# Edits to an antibody Fv against a Pseudomonadaceae phage tail assembly protein

The target was a phage tail assembly protein from Pseudomonadaceae, or possibly one domain of it.

Target (residues unprefixed): MAEPLSFTLKFPFKNAAGDTISKLPIKRLKRKDISAAQTHTKDEAAMEDILVAKLLGITIEDLVEFDIADSKLATEVLREMANGGDLAAVLGRGAVAGAEAAAV

Starting Fv (heavy chain H: and light chain L:, each numbered sequentially): VH: QVQLKESGPGLVAPSQSLSITCTVSGFSLTDGNVHWVRQPPGKGLEWLGMMLTSGLPVYNSALKSRLSISKDNSKSQVFLKMNSLQTDDTAMYYCASEVNPEEIAIDYWGQGTSVTVSS VL: DIVMTQSPSSLAMSVGQKVTMNCKSSQSLLDEDDGKNYLAWYQQKPGQSPKLLIYFASNRYSGVPDRFIGSGSGTDFTLTISSVEAEDLADYFCQQTEELPLTFGGGTKVEIK

Folding the sequences together gives this model.
Amino acid sequence: MAEPLSFTLKFPFKNAAGDTISKLPIKRLKRKDISAAQTHTKDEAAMEDILVAKLLGITIEDLVEFDIADSKLATEVLREMANGGDLAAVLGRGAVAGAEAAAV
Amino acid sequence: QVQLKESGPGLVAPSQSLSITCTVSGFSLTDGNVHWVRQPPGKGLEWLGMMLTSGLPVYNSALKSRLSISKDNSKSQVFLKMNSLQTDDTAMYYCASEVNPEEIAIDYWGQGTSVTVSS
Amino acid sequence: DIVMTQSPSSLAMSVGQKVTMNCKSSQSLLDEDDGKNYLAWYQQKPGQSPKLLIYFASNRYSGVPDRFIGSGSGTDFTLTISSVEAEDLADYFCQQTEELPLTFGGGTKVEIK
Repeated sequence: MAEPLSFTLKFPFKNAAGDTISKLPIKRLKRKDISAAQTHTKDEAAMEDILVAKLLGITIEDLVEFDIADSKLATEVLREMANGGDLAAVLGRGAVAGAEAAAV
Repeated sequence: QVQLKESGPGLVAPSQSLSITCTVSGFSLTDGNVHWVRQPPGKGLEWLGMMLTSGLPVYNSALKSRLSISKDNSKSQVFLKMNSLQTDDTAMYYCASEVNPEEIAIDYWGQGTSVTVSS
Repeated sequence: DIVMTQSPSSLAMSVGQKVTMNCKSSQSLLDEDDGKNYLAWYQQKPGQSPKLLIYFASNRYSGVPDRFIGSGSGTDFTLTISSVEAEDLADYFCQQTEELPLTFGGGTKVEIK
């Protein structure tokens, strides 16, 4: 069985509940998740945030605390998942970029 | 009362692009999703993708590199563009609605537009 | 991708007979959180577009006659026409609505003798 893919934050943080948010397993979105998000909003950006929070298994409140770099990568993961793209490649690009930034 | 109608080119040469327009009535594109489905002659149905109420397109991964779905809410139109057509892209192309979130199913279908890819 | 397999590929029945066709998915369509099976059935009469018959495996869509009965759960689903009529001559397709990409079964052609 292949290991589930994970989203690793470049800039981990501690949320309001005191949990450290640093590495999150990626959940496959279901058709019902899209329907539920559409019930909450007609705004594309808000809908994407709901779906990103769902695919990362976090709350919207946690998602809004992401560094901009992590938010951008998380949205890219959502779009690749929605369009059947290569999630490993997207996650690898983010990991490489984050490693280079940390080394500098 | 919900109606969808596809309008396409009929005949397309190989390697060229296909553009089909779906015109809807009876619901707002901000309240219902629109699917694209094709059916080769004498064969089954293949889901191509969908346009969500928010404007976010979703594609079948097998065709993603060649597909583009967009919409114009004010004109009640959804657009399908497919590049690099080959003869096996010959099919009936349907647009279809998903307007009831409690059903999560394709409820209304257009009559379809026939597309033949031939030199 | 979830593979949907329908059987038989075709069948022929006399008016009044019971028609049964099967749809099998390569993974469960039962959502454990809401208890629903994410499967739809469509009817496509010759020369026409498909029409929705059944959603969530067993719910008849508005206007669909009582003779159309969807059943099953998990990976195995059945569409039954309790007493087939001449107008039921069509191809029948199942579709999973659990995850993307959405996928259809290959269809069952029902003919009337």

Every structure and outcome below was computed by a predictive model, and none was measured in a laboratory.

## L:E98Y and L:E99D

In CDR-L3, L:E98 formed a salt bridge with K30 and a backbone hydrogen bond with R31, while L:E99 paired with R28. Together, L:E98Y and L:E99D made predicted binding little different, and the starting design remained the current lead. The tyrosine kept the backbone bond and hydrogen-bonded to K30, but the shorter aspartate lost R28, as did L:L100. Neither salt bridge seemed essential.

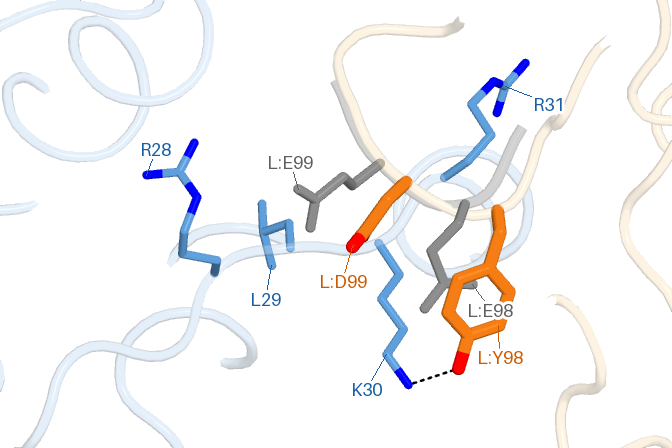
L:E98Y and L:E99D beside R28, L29, K30 and R31, with old side chains gray, new ones orange and target residues blue. The close-ups each come from a single predicted structure, whose polar contacts are dashed; only those that persist from model to model count as bonds in the text.

## H:T53P and L:E99D

This mutant combined H:T53P, at a CDR-H2 residue that grazed Q38, with L:E99D at the partner of R28. The pair was predicted to disfavor binding. Proline packed against Q38 and M47, but the bonds to R28 and the backbone bond from L:E98 to R31 disappeared. Since L:E99D had been tolerated in another pairing, proline was the likelier, though unproven, cause.

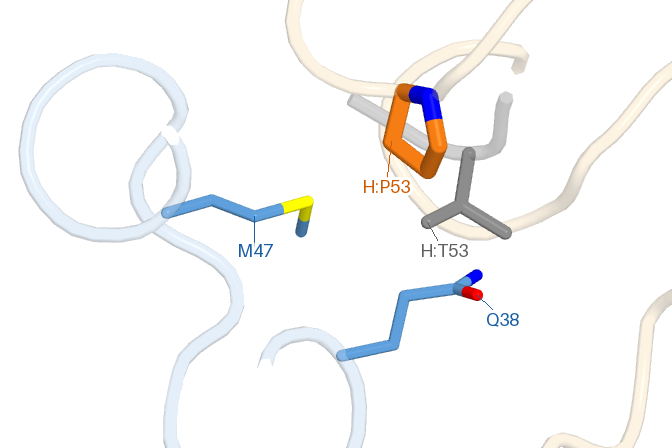
H:T53P with Q38 and M47.

## H:T30Q

H:T30Q altered a CDR-H1 residue that only brushed K42. The mutant was predicted to bind about as tightly as the current lead and was not retained. Glutamine made equally little contact, suggesting a peripheral position.

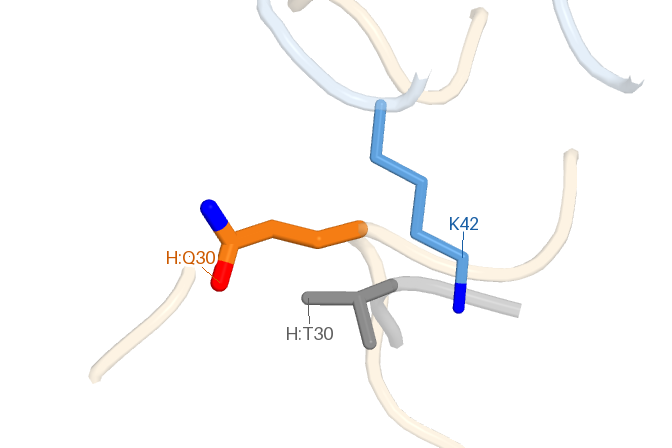
H:T30Q near K42.

## H:N33T and H:S54Y

H:N33 hydrogen-bonded to Q38, and H:S54 lay against E44 and M47. When introduced together, H:N33T and H:S54Y impaired predicted binding. Threonine preserved the bond to Q38, and tyrosine extended the packing to E48 and L51, so the contacts did not explain the decline.

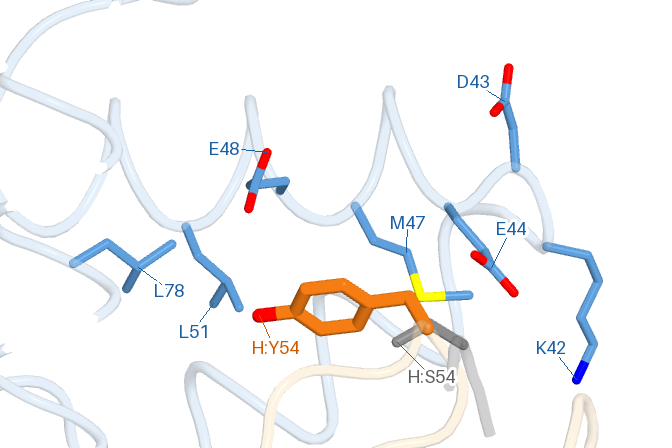
H:S54Y with nearby target residues, including E44, M47, E48 and L51.

## H:N33S and H:S54I

The same neighbors of Q38, E44 and M47 next received H:N33S and H:S54I. Benchmarked against the current lead, this mutant ranked lower for predicted binding. Serine lost Q38, isoleucine exchanged E44 for L51, and contacts with N83, K32 and R28 lapsed elsewhere. Both mutants at these positions had replaced H:N33, so the fault could not be assigned to H:54.

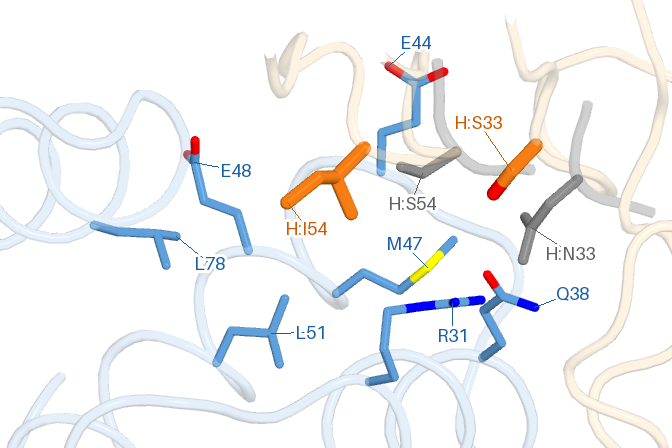
H:S54I and H:N33S with target residues including Q38, E44, M47 and L51.

## H:L52Y

H:L52 rested on the hydrophobic side chains of I34 and M47. H:L52Y made predicted binding weaker. Tyrosine kept I34 and hydrogen-bonded to R31 but lost M47, and neighboring CDR-H2 contacts shifted. A compact aliphatic residue probably suited this patch better than a polar-tipped ring.

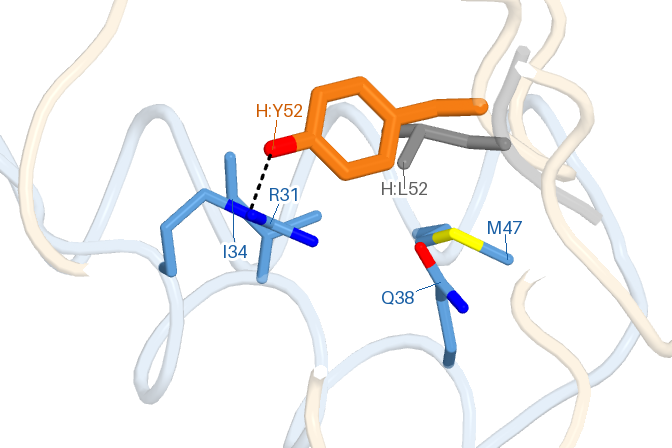
H:L52Y with R31, I34, Q38 and M47.

## H:T53S and H:E98Q

H:T53S changed the residue skirting Q38, and H:E98Q neutralized the CDR-H3 glutamate that paired with R31. The two edits strongly disfavored binding in the prediction. No reliable arrangement of the complex emerged, so new contacts could not be read. Loss of the charge opposite R31 was the most plausible cause, although it was not tested alone.

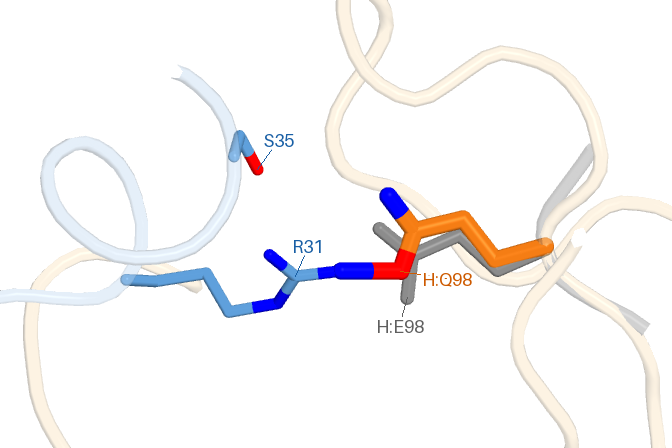
H:E98Q with R31 and S35.

## H:P57L and H:E98Y

H:P57L replaced a proline marginally touching N83, while H:E98Y again replaced the partner of R31. This mutant was predicted to bind far more loosely. Leucine stayed marginal. Tyrosine packed on R31 without a salt bridge, and H:I104 lost its hold on R31, K32 and S35. Two large declines now pointed to a need for an acid at H:98.

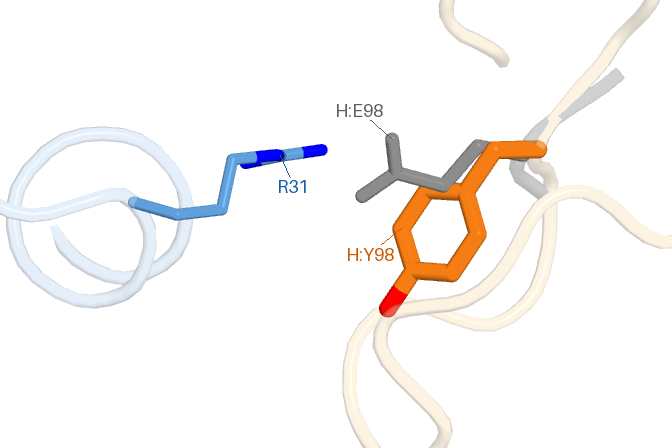
H:E98Y with R31.

## L:E98D and L:L100S

L:E98 engaged K30 and R31, and the backbone of L:L100 bonded to R28. Introducing L:E98D and L:L100S had little effect on predicted binding, and neither was kept. Aspartate preserved both interactions of the glutamate, whereas serine made no stable contact. The bond to R28 again appeared dispensable.

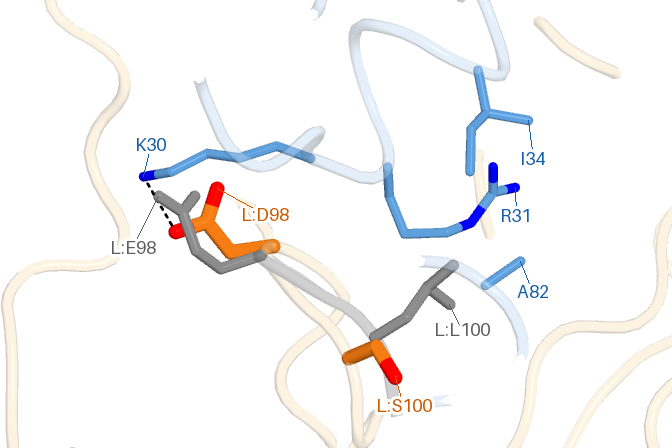
L:E98D and L:L100S with K30, R31, I34 and A82.

## L:D31R

L:D31R reversed the charge of a CDR-L1 residue that formed salt bridges with K30 and K32. Against the current lead, it ranked lower for predicted binding. Arginine still packed on K32 but placed a positive charge beside it, and H:I104 and L:Y38 both lost that lysine. Repulsion probably outweighed a new salt bridge from L:E99 to K30.

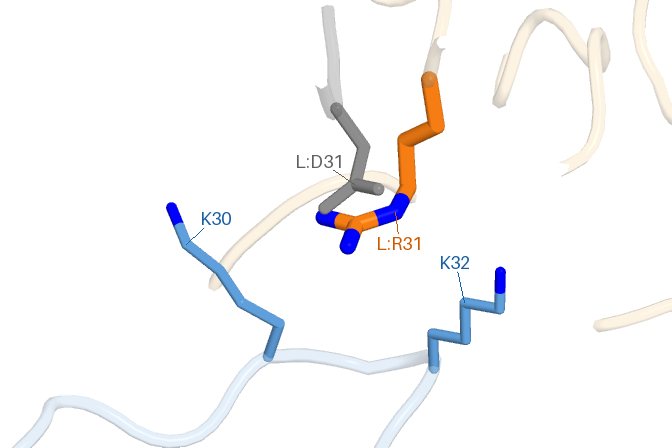
L:D31R with K30 and K32.

## H:T30Y and L:L100I

H:T30 lay at the fringe of K42, and L:L100 supplied a backbone bond to R28. H:T30Y with L:L100I left predicted binding about the same, and the current lead stood. Tyrosine scarcely reached K42, and isoleucine only skimmed R28, R31 and A82, consistent with two permissive positions.

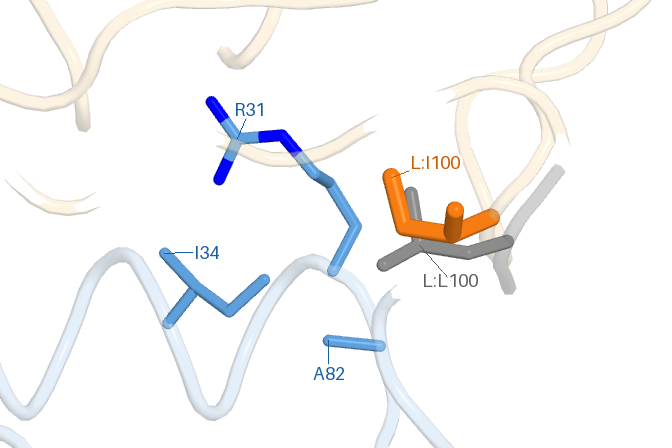
L:L100I with R31, I34 and A82.

## H:Y59N and L:D31E

H:Y59 packed on N83 and bonded to it through the backbone, while L:D31 bridged K30 and K32. H:Y59N and L:D31E together favored predicted binding, and this mutant became the current lead. Asparagine hydrogen-bonded to N83 and gained a backbone-to-backbone bond with A82, while glutamate kept both salt bridges. H:L56 also reached L78, and L:L102 reached R31. The smaller amide may have let CDR-H2 settle closer, but the two edits were not separated.

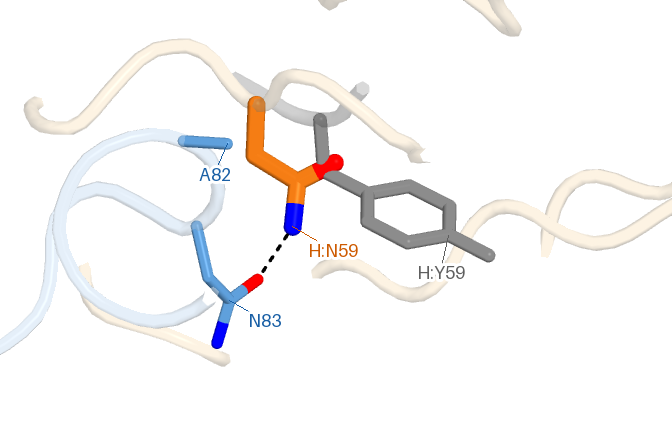
H:Y59N with A82 and N83.

## L:P101W

L:P101W was made at a CDR-L3 proline with no persistent target contact. The mutant was predicted to bind more tightly and became the current lead. Tryptophan packed on R28, M81 and G84, and L:L100 now met I34. The broad indole ring probably covered surface that proline had left unused.

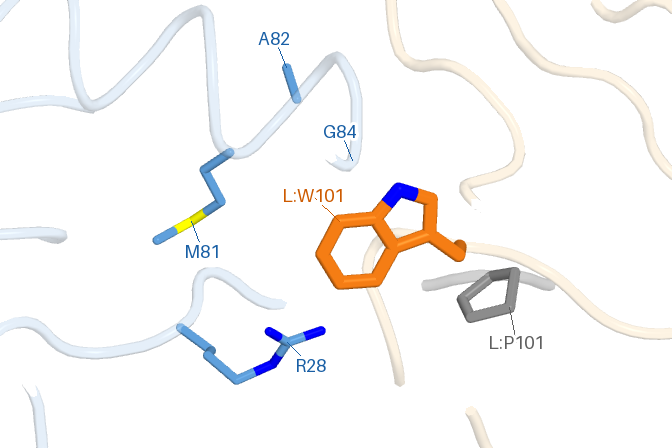
L:P101W with R28, M81, A82 and G84.

## H:H35E and H:I104Y

H:H35 barely reached R31, whereas H:I104 packed on R31 and S35. Introduced together, H:H35E and H:I104Y impaired predicted binding. Glutamate formed a salt bridge with R31 and tyrosine added K32, so the contacts offered no explanation. The cost of burying another acid, or crowding by the ring, may have contributed.

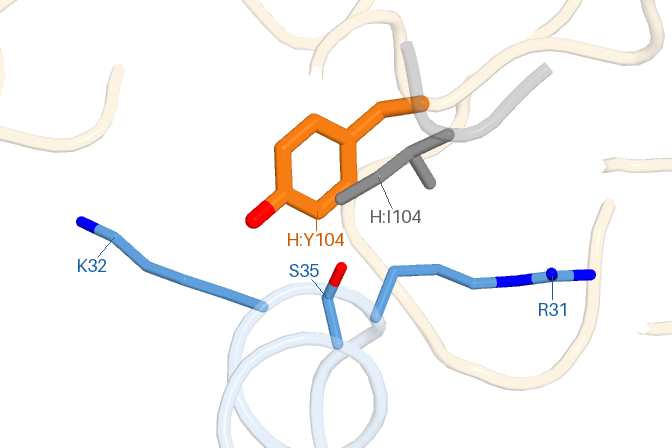
H:I104Y with R31, K32 and S35.

## H:P57Q

H:P57 sat at the margin of A82 and N83. The H:P57Q mutant ranked about equally with the current lead for predicted binding and was set aside. Glutamine was just as marginal. This tolerance further implicated H:E98Y in the earlier decline that it had shared with H:P57L.

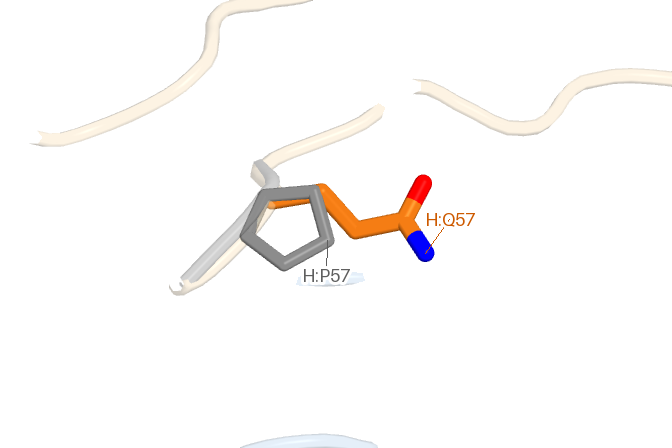
H:P57Q, with no target residue close enough to be drawn.

## H:S54M and H:G55P

In the current lead, H:S54 packed only on M47, and H:G55 had no lasting contact. H:S54M with H:G55P made predicted binding stronger, and the mutant became the current lead. Methionine spanned E44, M47 and E48, proline packed on E44, and H:T53 hydrogen-bonded to Q38. A flexible side chain on a stiffened loop may have fitted this helix well. Tyrosine had also spread across it in a lower-ranked mutant, however, so coverage alone was not a sufficient explanation.

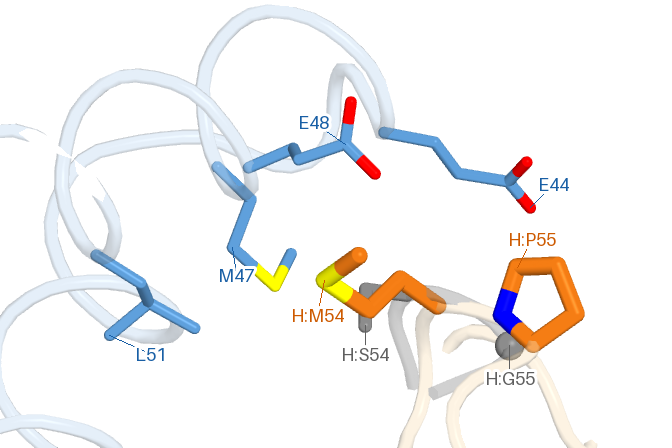
H:S54M and H:G55P with E44, M47, E48 and L51.

## L:E31T and L:L100S

L:E31 held salt bridges to K30 and K32, and L:L100 packed on I34. L:E31T and L:L100S had a roughly neutral influence on predicted binding and were not carried forward. Threonine kept only the packing on K32, while serine hydrogen-bonded to the backbone of L29. Unless that bond compensated, avoiding a positive charge at L:31 seemed to matter more than keeping a negative one.

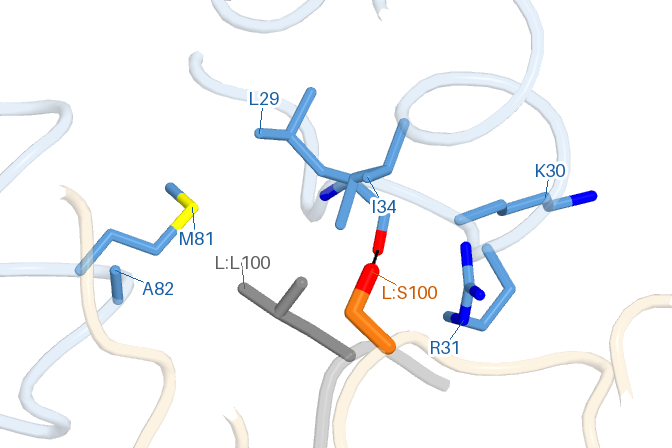
L:L100S with target residues including L29, K30, R31 and I34.

## H:D31F and H:M54L

H:D31 formed a salt bridge with K42, and H:M54 lay across E44, M47 and E48. With H:D31F and H:M54L, the mutant was predicted to bind much like the current lead, which stayed in place. Phenylalanine packed on K42, and leucine retained E44 and E48 but not M47. Packing along the lysine may have substituted for charge pairing.

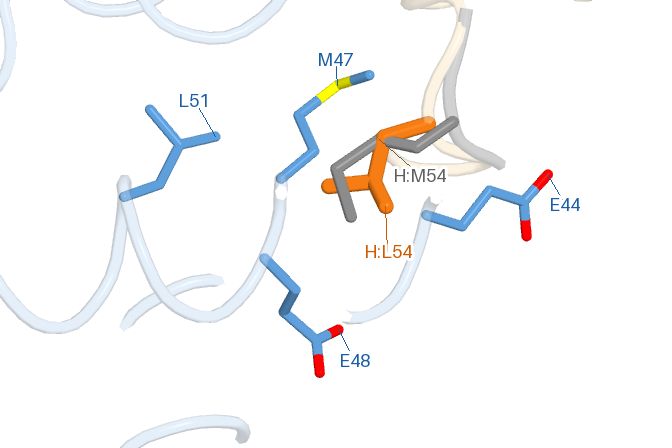
H:M54L with E44, M47, E48 and L51.

## The final design and the preferences of the target

The best design carried H:S54M, H:G55P, H:Y59N, L:D31E and L:P101W. Its predicted binding was far better than that of the starting Fv, and its interface was modelled with confidence.

Final sequence: VH: QVQLKESGPGLVAPSQSLSITCTVSGFSLTDGNVHWVRQPPGKGLEWLGMMLTMPLPVNNSALKSRLSISKDNSKSQVFLKMNSLQTDDTAMYYCASEVNPEEIAIDYWGQGTSVTVSS VL: DIVMTQSPSSLAMSVGQKVTMNCKSSQSLLEEDDGKNYLAWYQQKPGQSPKLLIYFASNRYSGVPDRFIGSGSGTDFTLTISSVEAEDLADYFCQQTEELWLTFGGGTKVEIK

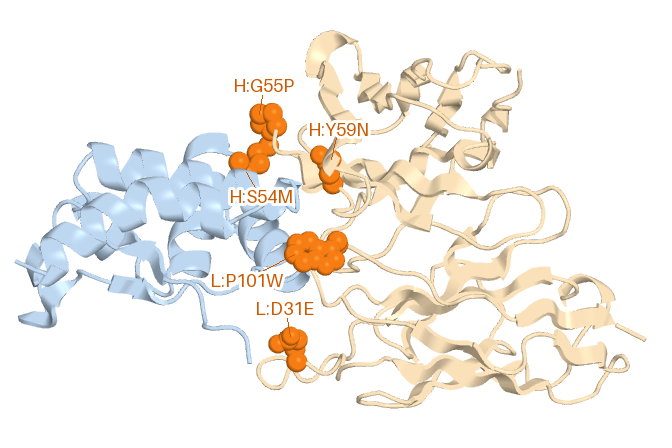
The final complex, with the target pale blue, the binder pale orange and side chains that differ from the start shown as orange spheres.

The predictions favored an acid at H:98 opposite R31, since both mutants lacking it declined sharply. H:M50, H:I104 and L:L102 packed around the same arginine. The flanking K30 and K32 were met by L:E31, L:D33 and L:E98, although L:31 and L:98 each tolerated an uncharged residue.

Elsewhere, the predictions favored leucine at H:52 against I34 and a large aromatic at L:101, whose tryptophan finally rested on R28. They also favored methionine or leucine at H:54 beside proline at H:55, facing E44 and E48. Small amides at H:33 and H:59 bonded to Q38 and to A82 and N83 respectively, though neither was tested alone. H:30, H:57 and L:100 were permissive.

The predictions argued against removing the charge at H:98, placing a positive charge at L:31 or putting tyrosine at H:52. With less certainty, they disfavored replacing H:N33 or H:T53, and combining H:H35E with H:I104Y. Additional contacts did not by themselves ensure stronger predicted binding.